# Mutating a minibinder against a Microbacterium 8-oxo-dGTP diphosphatase

The target is 8-oxo-dGTP diphosphatase from Microbacterium, and the binder is a 65-residue miniprotein that approaches it with two helices.

Target sequence: MPLPEVCVVFVMRTGADGLEVLLGDRLTGAGRGRIVGAGSALQRGETARDAAVRGLLEEVGVGVAASDLREAGVVERHFPTRRTLSEHATVFVCRRFTGVPAASATLAPRWFPLGEIPYGRMRADTVRWLPGVLRGGSVDARFTFGADLSTVVLEAS

Starting binder: SSSSEDRRAELREEYAHLREVKRDAQRALRRAEANGAPEKIIALYKRFIIQVEEEMREVEEQLRQ

Predicted starting complex, target first:
Amino acid sequence: MPLPEVCVVFVMRTGADGLEVLLGDRLTGAGRGRIVGAGSALQRGETARDAAVRGLLEEVGVGVAASDLREAGVVERHFPTRRTLSEHATVFVCRRFTGVPAASATLAPRWFPLGEIPYGRMRADTVRWLPGVLRGGSVDARFTFGADLSTVVLEAS
Amino acid sequence: SSSSEDRRAELREEYAHLREVKRDAQRALRRAEANGAPEKIIALYKRFIIQVEEEMREVEEQLRQ
Repeated sequence: MPLPEVCVVFVMRTGADGLEVLLGDRLTGAGRGRIVGAGSALQRGETARDAAVRGLLEEVGVGVAASDLREAGVVERHFPTRRTLSEHATVFVCRRFTGVPAASATLAPRWFPLGEIPYGRMRADTVRWLPGVLRGGSVDARFTFGADLSTVVLEAS
Repeated sequence: SSSSEDRRAELREEYAHLREVKRDAQRALRRAEANGAPEKIIALYKRFIIQVEEEMREVEEQLRQ
């Protein structure tokens, strides 16, 4: 049975002190209260790439060209005790964008230097793959969470 | 000069990029309209497209100089 599909997009820029990534406080839905990248669930007939363009615009008010999205791979998150939270996430990185990030009803974005990413505020799998992805690498990983919905109890690649 | 040619090349590349951003936003707008998205979302797309068009006009003006 296929998992619900989402995308996540990590927009990057070069700041005064090095590279920064756009993350934000999730304000609604599953993951409320966590720090996440911008993203969206895929709509019917929508590619993950098109969903990434749409999600950035709707959530943070920035536009990107679909051709500037680097597809960095896939992360699956499995929650056996709460299966509605399980997801198949296509991961994108983008270093070109237009517009100024702004809060929406769903996300309050901020720029984080790569060395200051608050992994303790993110889902526990993220620290295992995001650093490599932000340095140009890829991800193809599957994580299973325990009954607390927070602890990674199994990882497969 | 090489410096002037470099600047003009950068402006042309910026224009091409903005055109792609605009096209992708227009596609998103068409999908949103077809799906009956809330008027707030439709307005967000329209305002963004207008902003991109303004940026494109500014780049065009610089290219004429």

The target site comprises a helical stretch bearing D50, L57 and E58, the segment from G61 to D68, and loops around E46 and R96. All structures and outcomes here come from computation, not measurement. Each variant is built on, and compared with, the incumbent, the best design so far. Mutations are always in the binder.

## E13→Q and V52→I

Carrying E13→Q and V52→I, the binder is predicted to bind about as well as the incumbent. In helix 1, the neutral Q13 gives up the salt bridge to target R96. In helix 2, the larger I52 rests against target T98, which valine only grazes. The changes may offset each other or both matter little, and neither is kept.

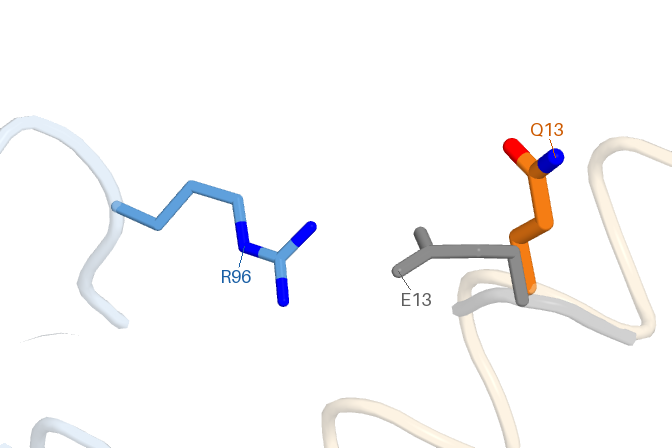
E13→Q beside target R96, with the old side chain in gray, the new one in orange and target residues in blue, as in all close-ups. In every panel, a dashed line is a polar contact in that particular model; the text counts only contacts that most of the models share.

## F48→L

When F48→L is introduced, the modelled complex is much weaker. In helix 2, F48 lies against target L57 and G63, whereas the leucine variant cannot be placed reliably. Glycine leaves the backbone exposed, and a flat ring plausibly covers that surface better than a branched chain. F48 stays.

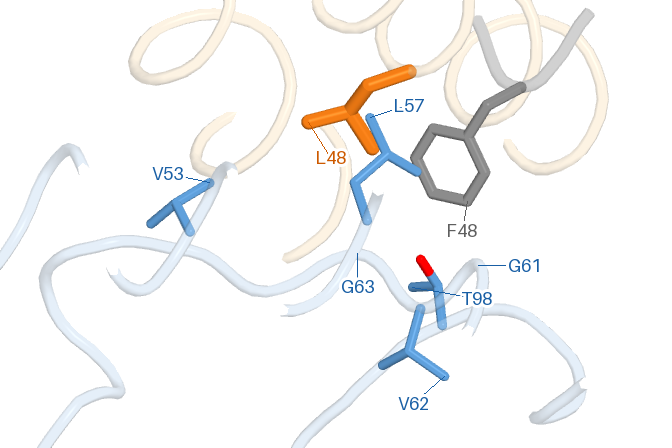
F48→L near target V53, L57, G61, V62, G63 and T98.

## E20→Q and F48→L

Per the model, E20→Q with F48→L probably impairs recognition of the target. Q20, in helix 1, still touches target A65 but loses the hydrogen bond to S67, while L48 retains target L57 and G63. Binder E55 gains a hydrogen bond to target T98, but binder E13 and Y45 lose target R96 and E58, respectively. The contacts do not explain why the decline is smaller than with F48→L alone. The pair is dropped.

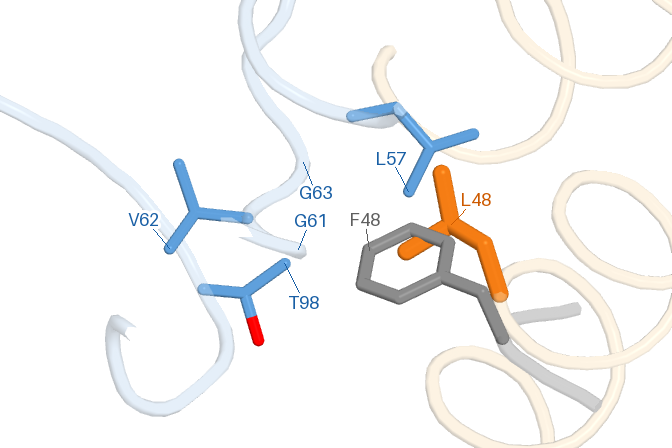
F48→L near target L57, G61, V62, G63 and T98.

## E20→I and L44→Q

Together, E20→I and L44→Q weaken predicted binding. I20 keeps target A65 but cannot hydrogen-bond to S67. In helix 2, Q44 trades nonpolar contact with target L57 for hydrogen bonds to the backbone of L57 and E58, and binder V21 slips off target V64. The new bonds apparently do not repay these losses, and the incumbent stands.

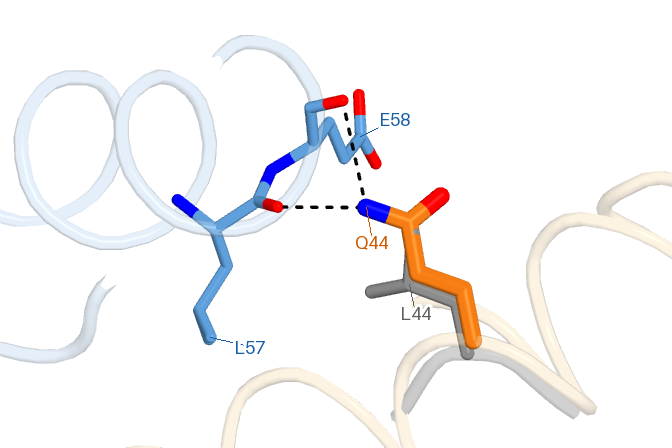
L44→Q beside target L57 and E58.

## E13→S

E13→S appears to improve modelled binding greatly. The salt bridge to target R96 becomes a hydrogen bond, and binder E55 gains a hydrogen bond to target T98. Removing the charge is unlikely to be the whole explanation, since the Q13 variant shows no gain. A short side chain may let helix 1 settle closer to this loop. This variant becomes the incumbent.

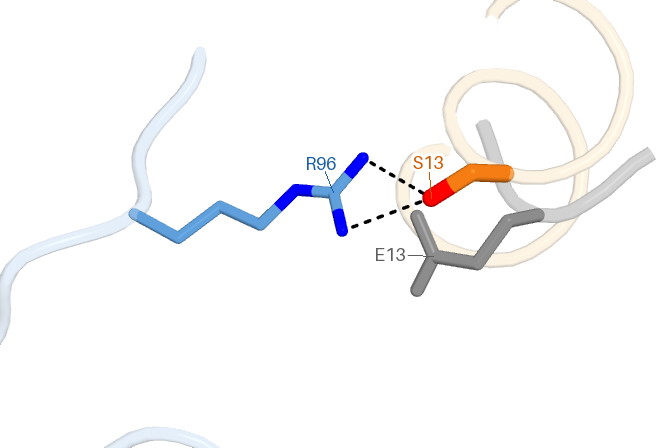
E13→S beside target R96.

## E20→Y and L44→F

With E20→Y and L44→F, the binder is predicted to interact far more weakly than the incumbent. E20 contacts target A65 and S67, and L44 sits at the target helix around L57, but the variant has no dependable docked position. Either ring could crowd the interface, and both are discarded.

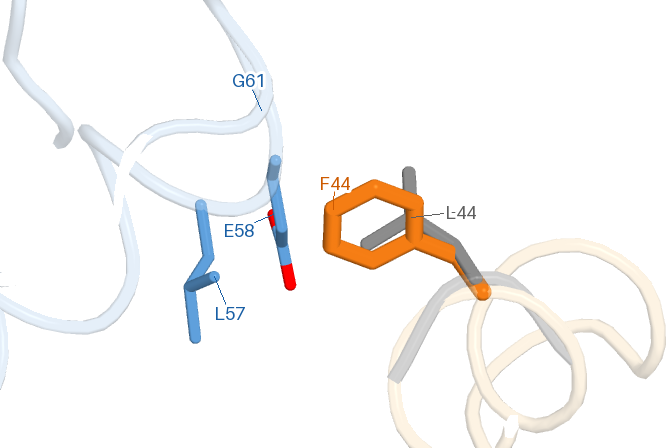
L44→F near target L57, E58 and G61, with the variant overlaid on the earlier design's pose.

## R27→K and I41→R

When R27→K and I41→R are introduced, the computed complex is tighter. In helix 1, K27 preserves the salt bridge to target D50. In helix 2, R41 lies along target E58 as isoleucine does and adds a salt bridge to it. That charge pair is a plausible cause, although neither mutation is tested alone. Both enter the incumbent.

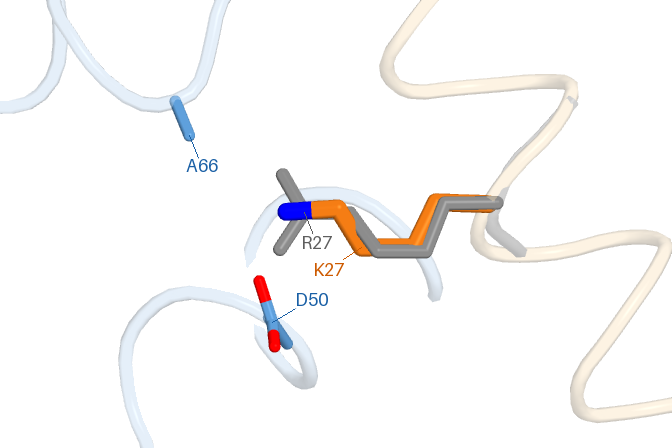
R27→K near target D50 and A66.

## L18→Q and N35→S

The model suggests that L18→Q with N35→S impairs recognition. In helix 1, Q18 loses leucine's contact with target T98, and the shorter S35 loses the hydrogen bond to target Q43. Binder E55 also releases T98, though binder V21 gains contact with target A65. Losses at both ends of the site may account for the result, and the pair is dropped.

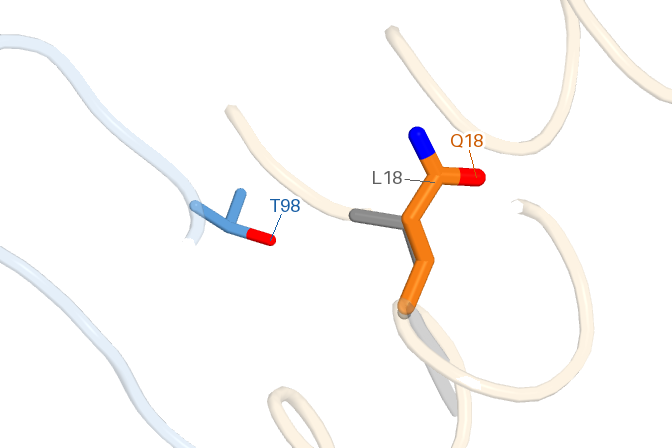
L18→Q beside target T98.

## S13→L and D24→K

S13→L and D24→K sharply weaken predicted binding. In the incumbent, S13 hydrogen-bonds to target R96, and D24, in helix 1, to the backbone of target A66. The variant yields no trustworthy placement. Leucine lacks serine's hydroxyl and lysine cannot accept a backbone hydrogen bond, so either could be responsible. Neither is kept.

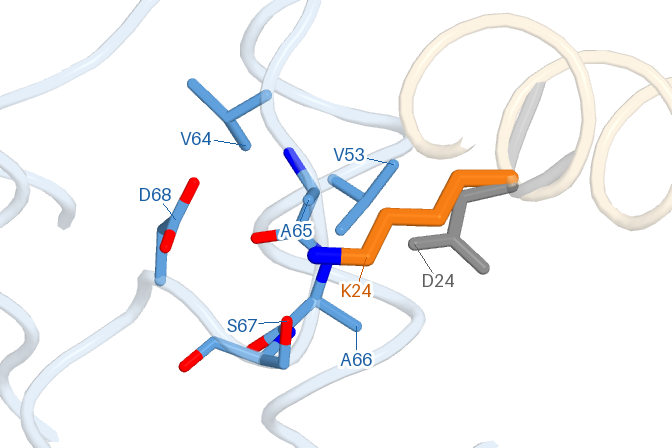
D24→K near target V53, V64, A65, A66, S67 and D68, with the variant overlaid on the earlier design's pose.

## E20→R and A25→V

E20→R with A25→V appears to improve computed binding. R20 exchanges contact with target A65 for a salt bridge to D68, despite approaching the like-charged target R96. In helix 1, V25 presses against target L57, which alanine scarcely reaches. Binder V21 gains target A65 and binder F48 gains target T98, while binder L44 leaves L57. Charge pairing and fuller packing may both contribute, and the two mutations join the incumbent.

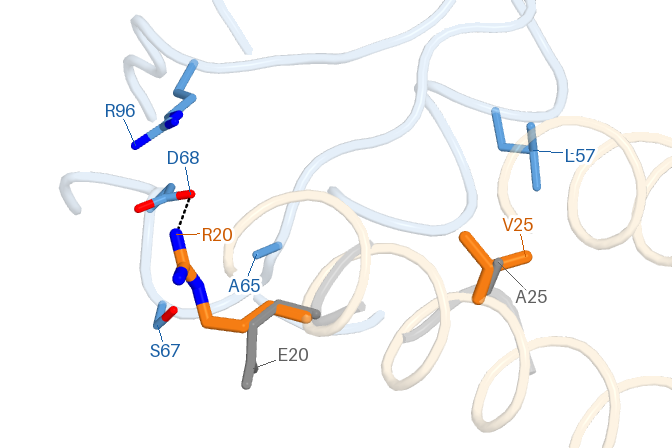
E20→R and A25→V near target L57, A65, S67, D68 and R96.

## L18→Q and R41→K

Carrying L18→Q and R41→K, the binder roughly matches the incumbent in predicted affinity. K41 preserves the packing and salt bridge with target E58. Q18 again loses target T98, while binder F48 picks up target V62. The L18 contact thus seems dispensable in this background, but the incumbent is unchanged.

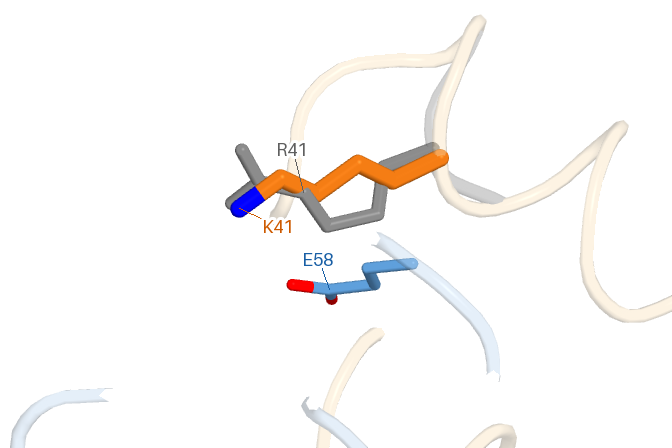
R41→K beside target E58.

## R41→M and Y45→F

When R41→M and Y45→F are introduced, the modelled complex is little different. M41 stays against target E58, and F45, in helix 2, against L57 and E58. The salt bridge and hydrogen bond to E58 disappear, as does its contact with binder L44. Packing may therefore suffice here, which cautions against crediting the R41 salt bridge for the earlier gain. The incumbent stands.

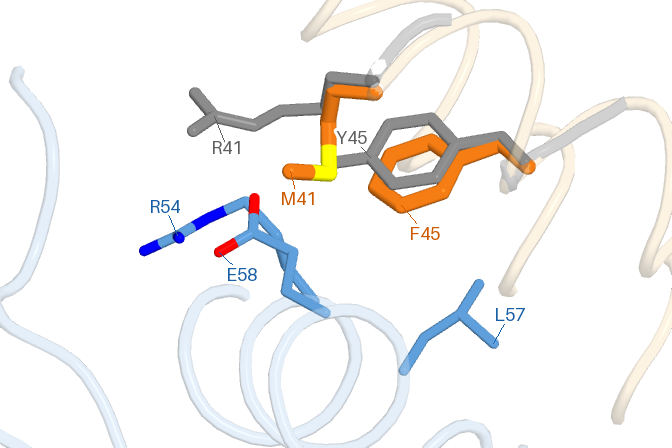
R41→M and Y45→F near target R54, L57 and E58.

## R31→S and F48→N

Per the model, R31→S with F48→N probably impairs recognition severely. In helix 1, S31 loses arginine's contact with target E46 and its hydrogen bond to the G45 backbone. The small, polar N48 keeps target L57 but loses G63 and T98. Binder S13 and H17 release target R96 and F97, respectively, and new contacts from binder D24 to A65 and binder V52 to T98 apparently do not compensate. Both mutations are dropped.

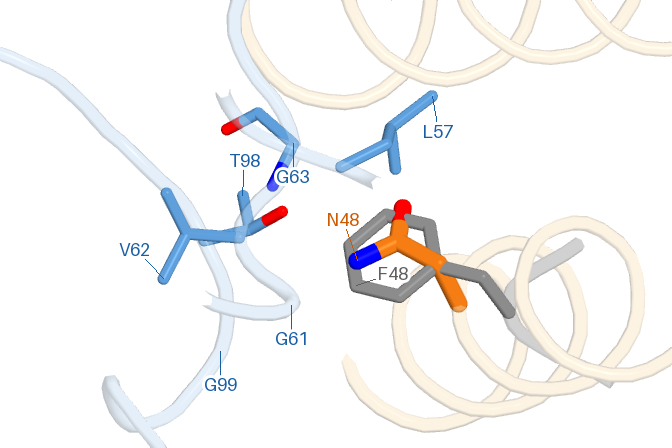
F48→N near target L57, G61, V62, G63, T98 and G99.

## F48→G

F48→G greatly weakens predicted binding. With no side chain, position 48 loses target L57, G63 and T98. Binder S13 and H17 again release target R96 and F97, suggesting that the ring also helps hold helix 1 in place. Glycine may additionally destabilize helix 2. F48 stays.

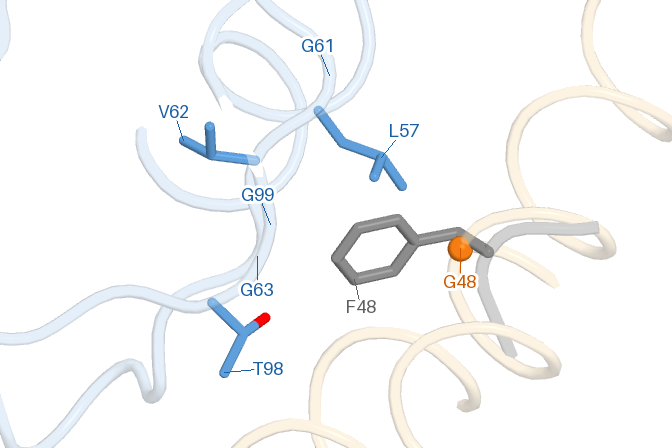
F48→G near target L57, G61, V62, G63, T98 and G99.

## E14→W and E55→D

E14→W with E55→D appears to have little effect on computed binding. In helix 1, W14 lies against target R96 and T98, whereas glutamate only skims R96. In helix 2, the shorter D55 loses the hydrogen bond to T98, while binder F48 gains target V62. Gains and losses may cancel, and neither mutation is kept.

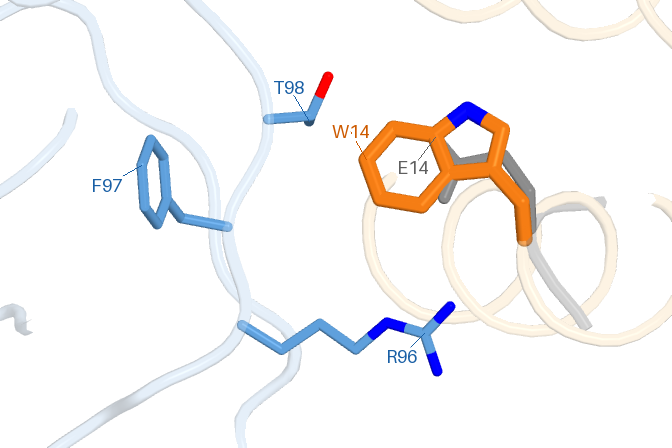
E14→W near target R96, F97 and T98.

## V21→I and F48→L

With V21→I and F48→L, the predicted interaction is far weaker than the incumbent's. I21, in helix 1, keeps valine's contacts with target G63, V64, A65 and T98, but L48 retains only L57. Binder H17 gains a hydrogen bond to target R96 yet loses F97, and binder S13 releases R96. The resemblance to F48→G implicates the missing ring, though I21 is not tested alone. The pair is dropped.

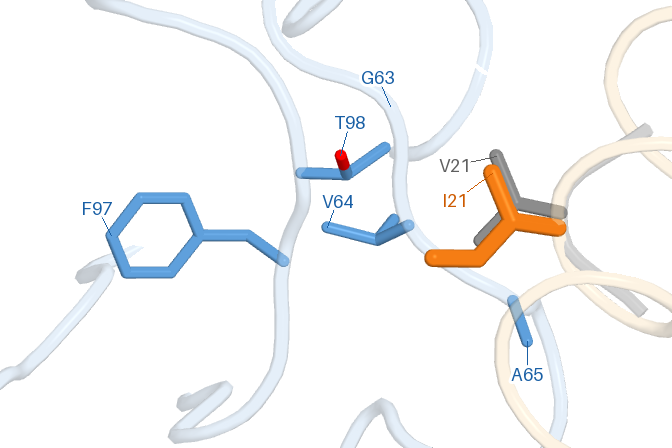
V21→I near target G63, V64, A65, F97 and T98.

## The final design

The best design carries E13→S, E20→R, A25→V, R27→K and I41→R. Its interface is modelled with confidence, and its predicted binding is far better than that of the starting binder.

Final binder: SSSSEDRRAELRSEYAHLRRVKRDVQKALRRAEANGAPEKRIALYKRFIIQVEEEMREVEEQLRQ

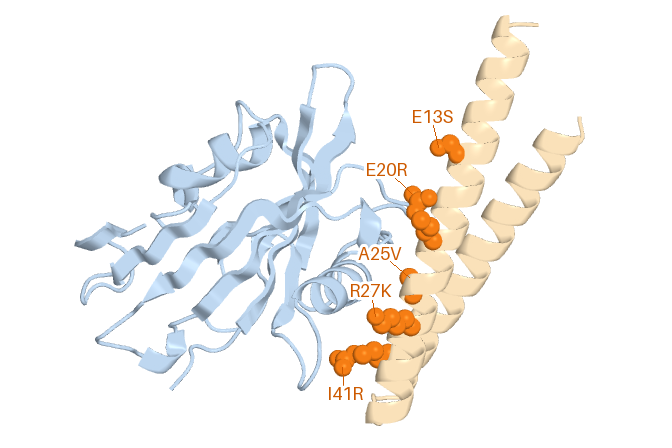
The final complex, with the target in pale blue, the binder in pale orange and side chains that differ from the start as orange spheres.

## What the target favors

The predictions favor a nonpolar center, with binder F48 spanning target L57, G63 and T98, flanked by binder V21 and V25. They also favor a small hydrogen-bonding serine at position 13, facing target R96. These preferences for F48 and S13 are the best supported, because single mutations isolate them.

At the rim, the favored design pairs binder R20 with target D68, and binder K27 with target D50. Positions 41 and 45 seem mainly to need side chains large enough to lie against target E58, with polar bonds optional.

The predictions argue against leucine, asparagine or glycine at position 48. They also favor keeping binder D24, R31, N35 and L44 and avoiding aromatic rings at 20 and 44 together, although that evidence comes only from paired mutations.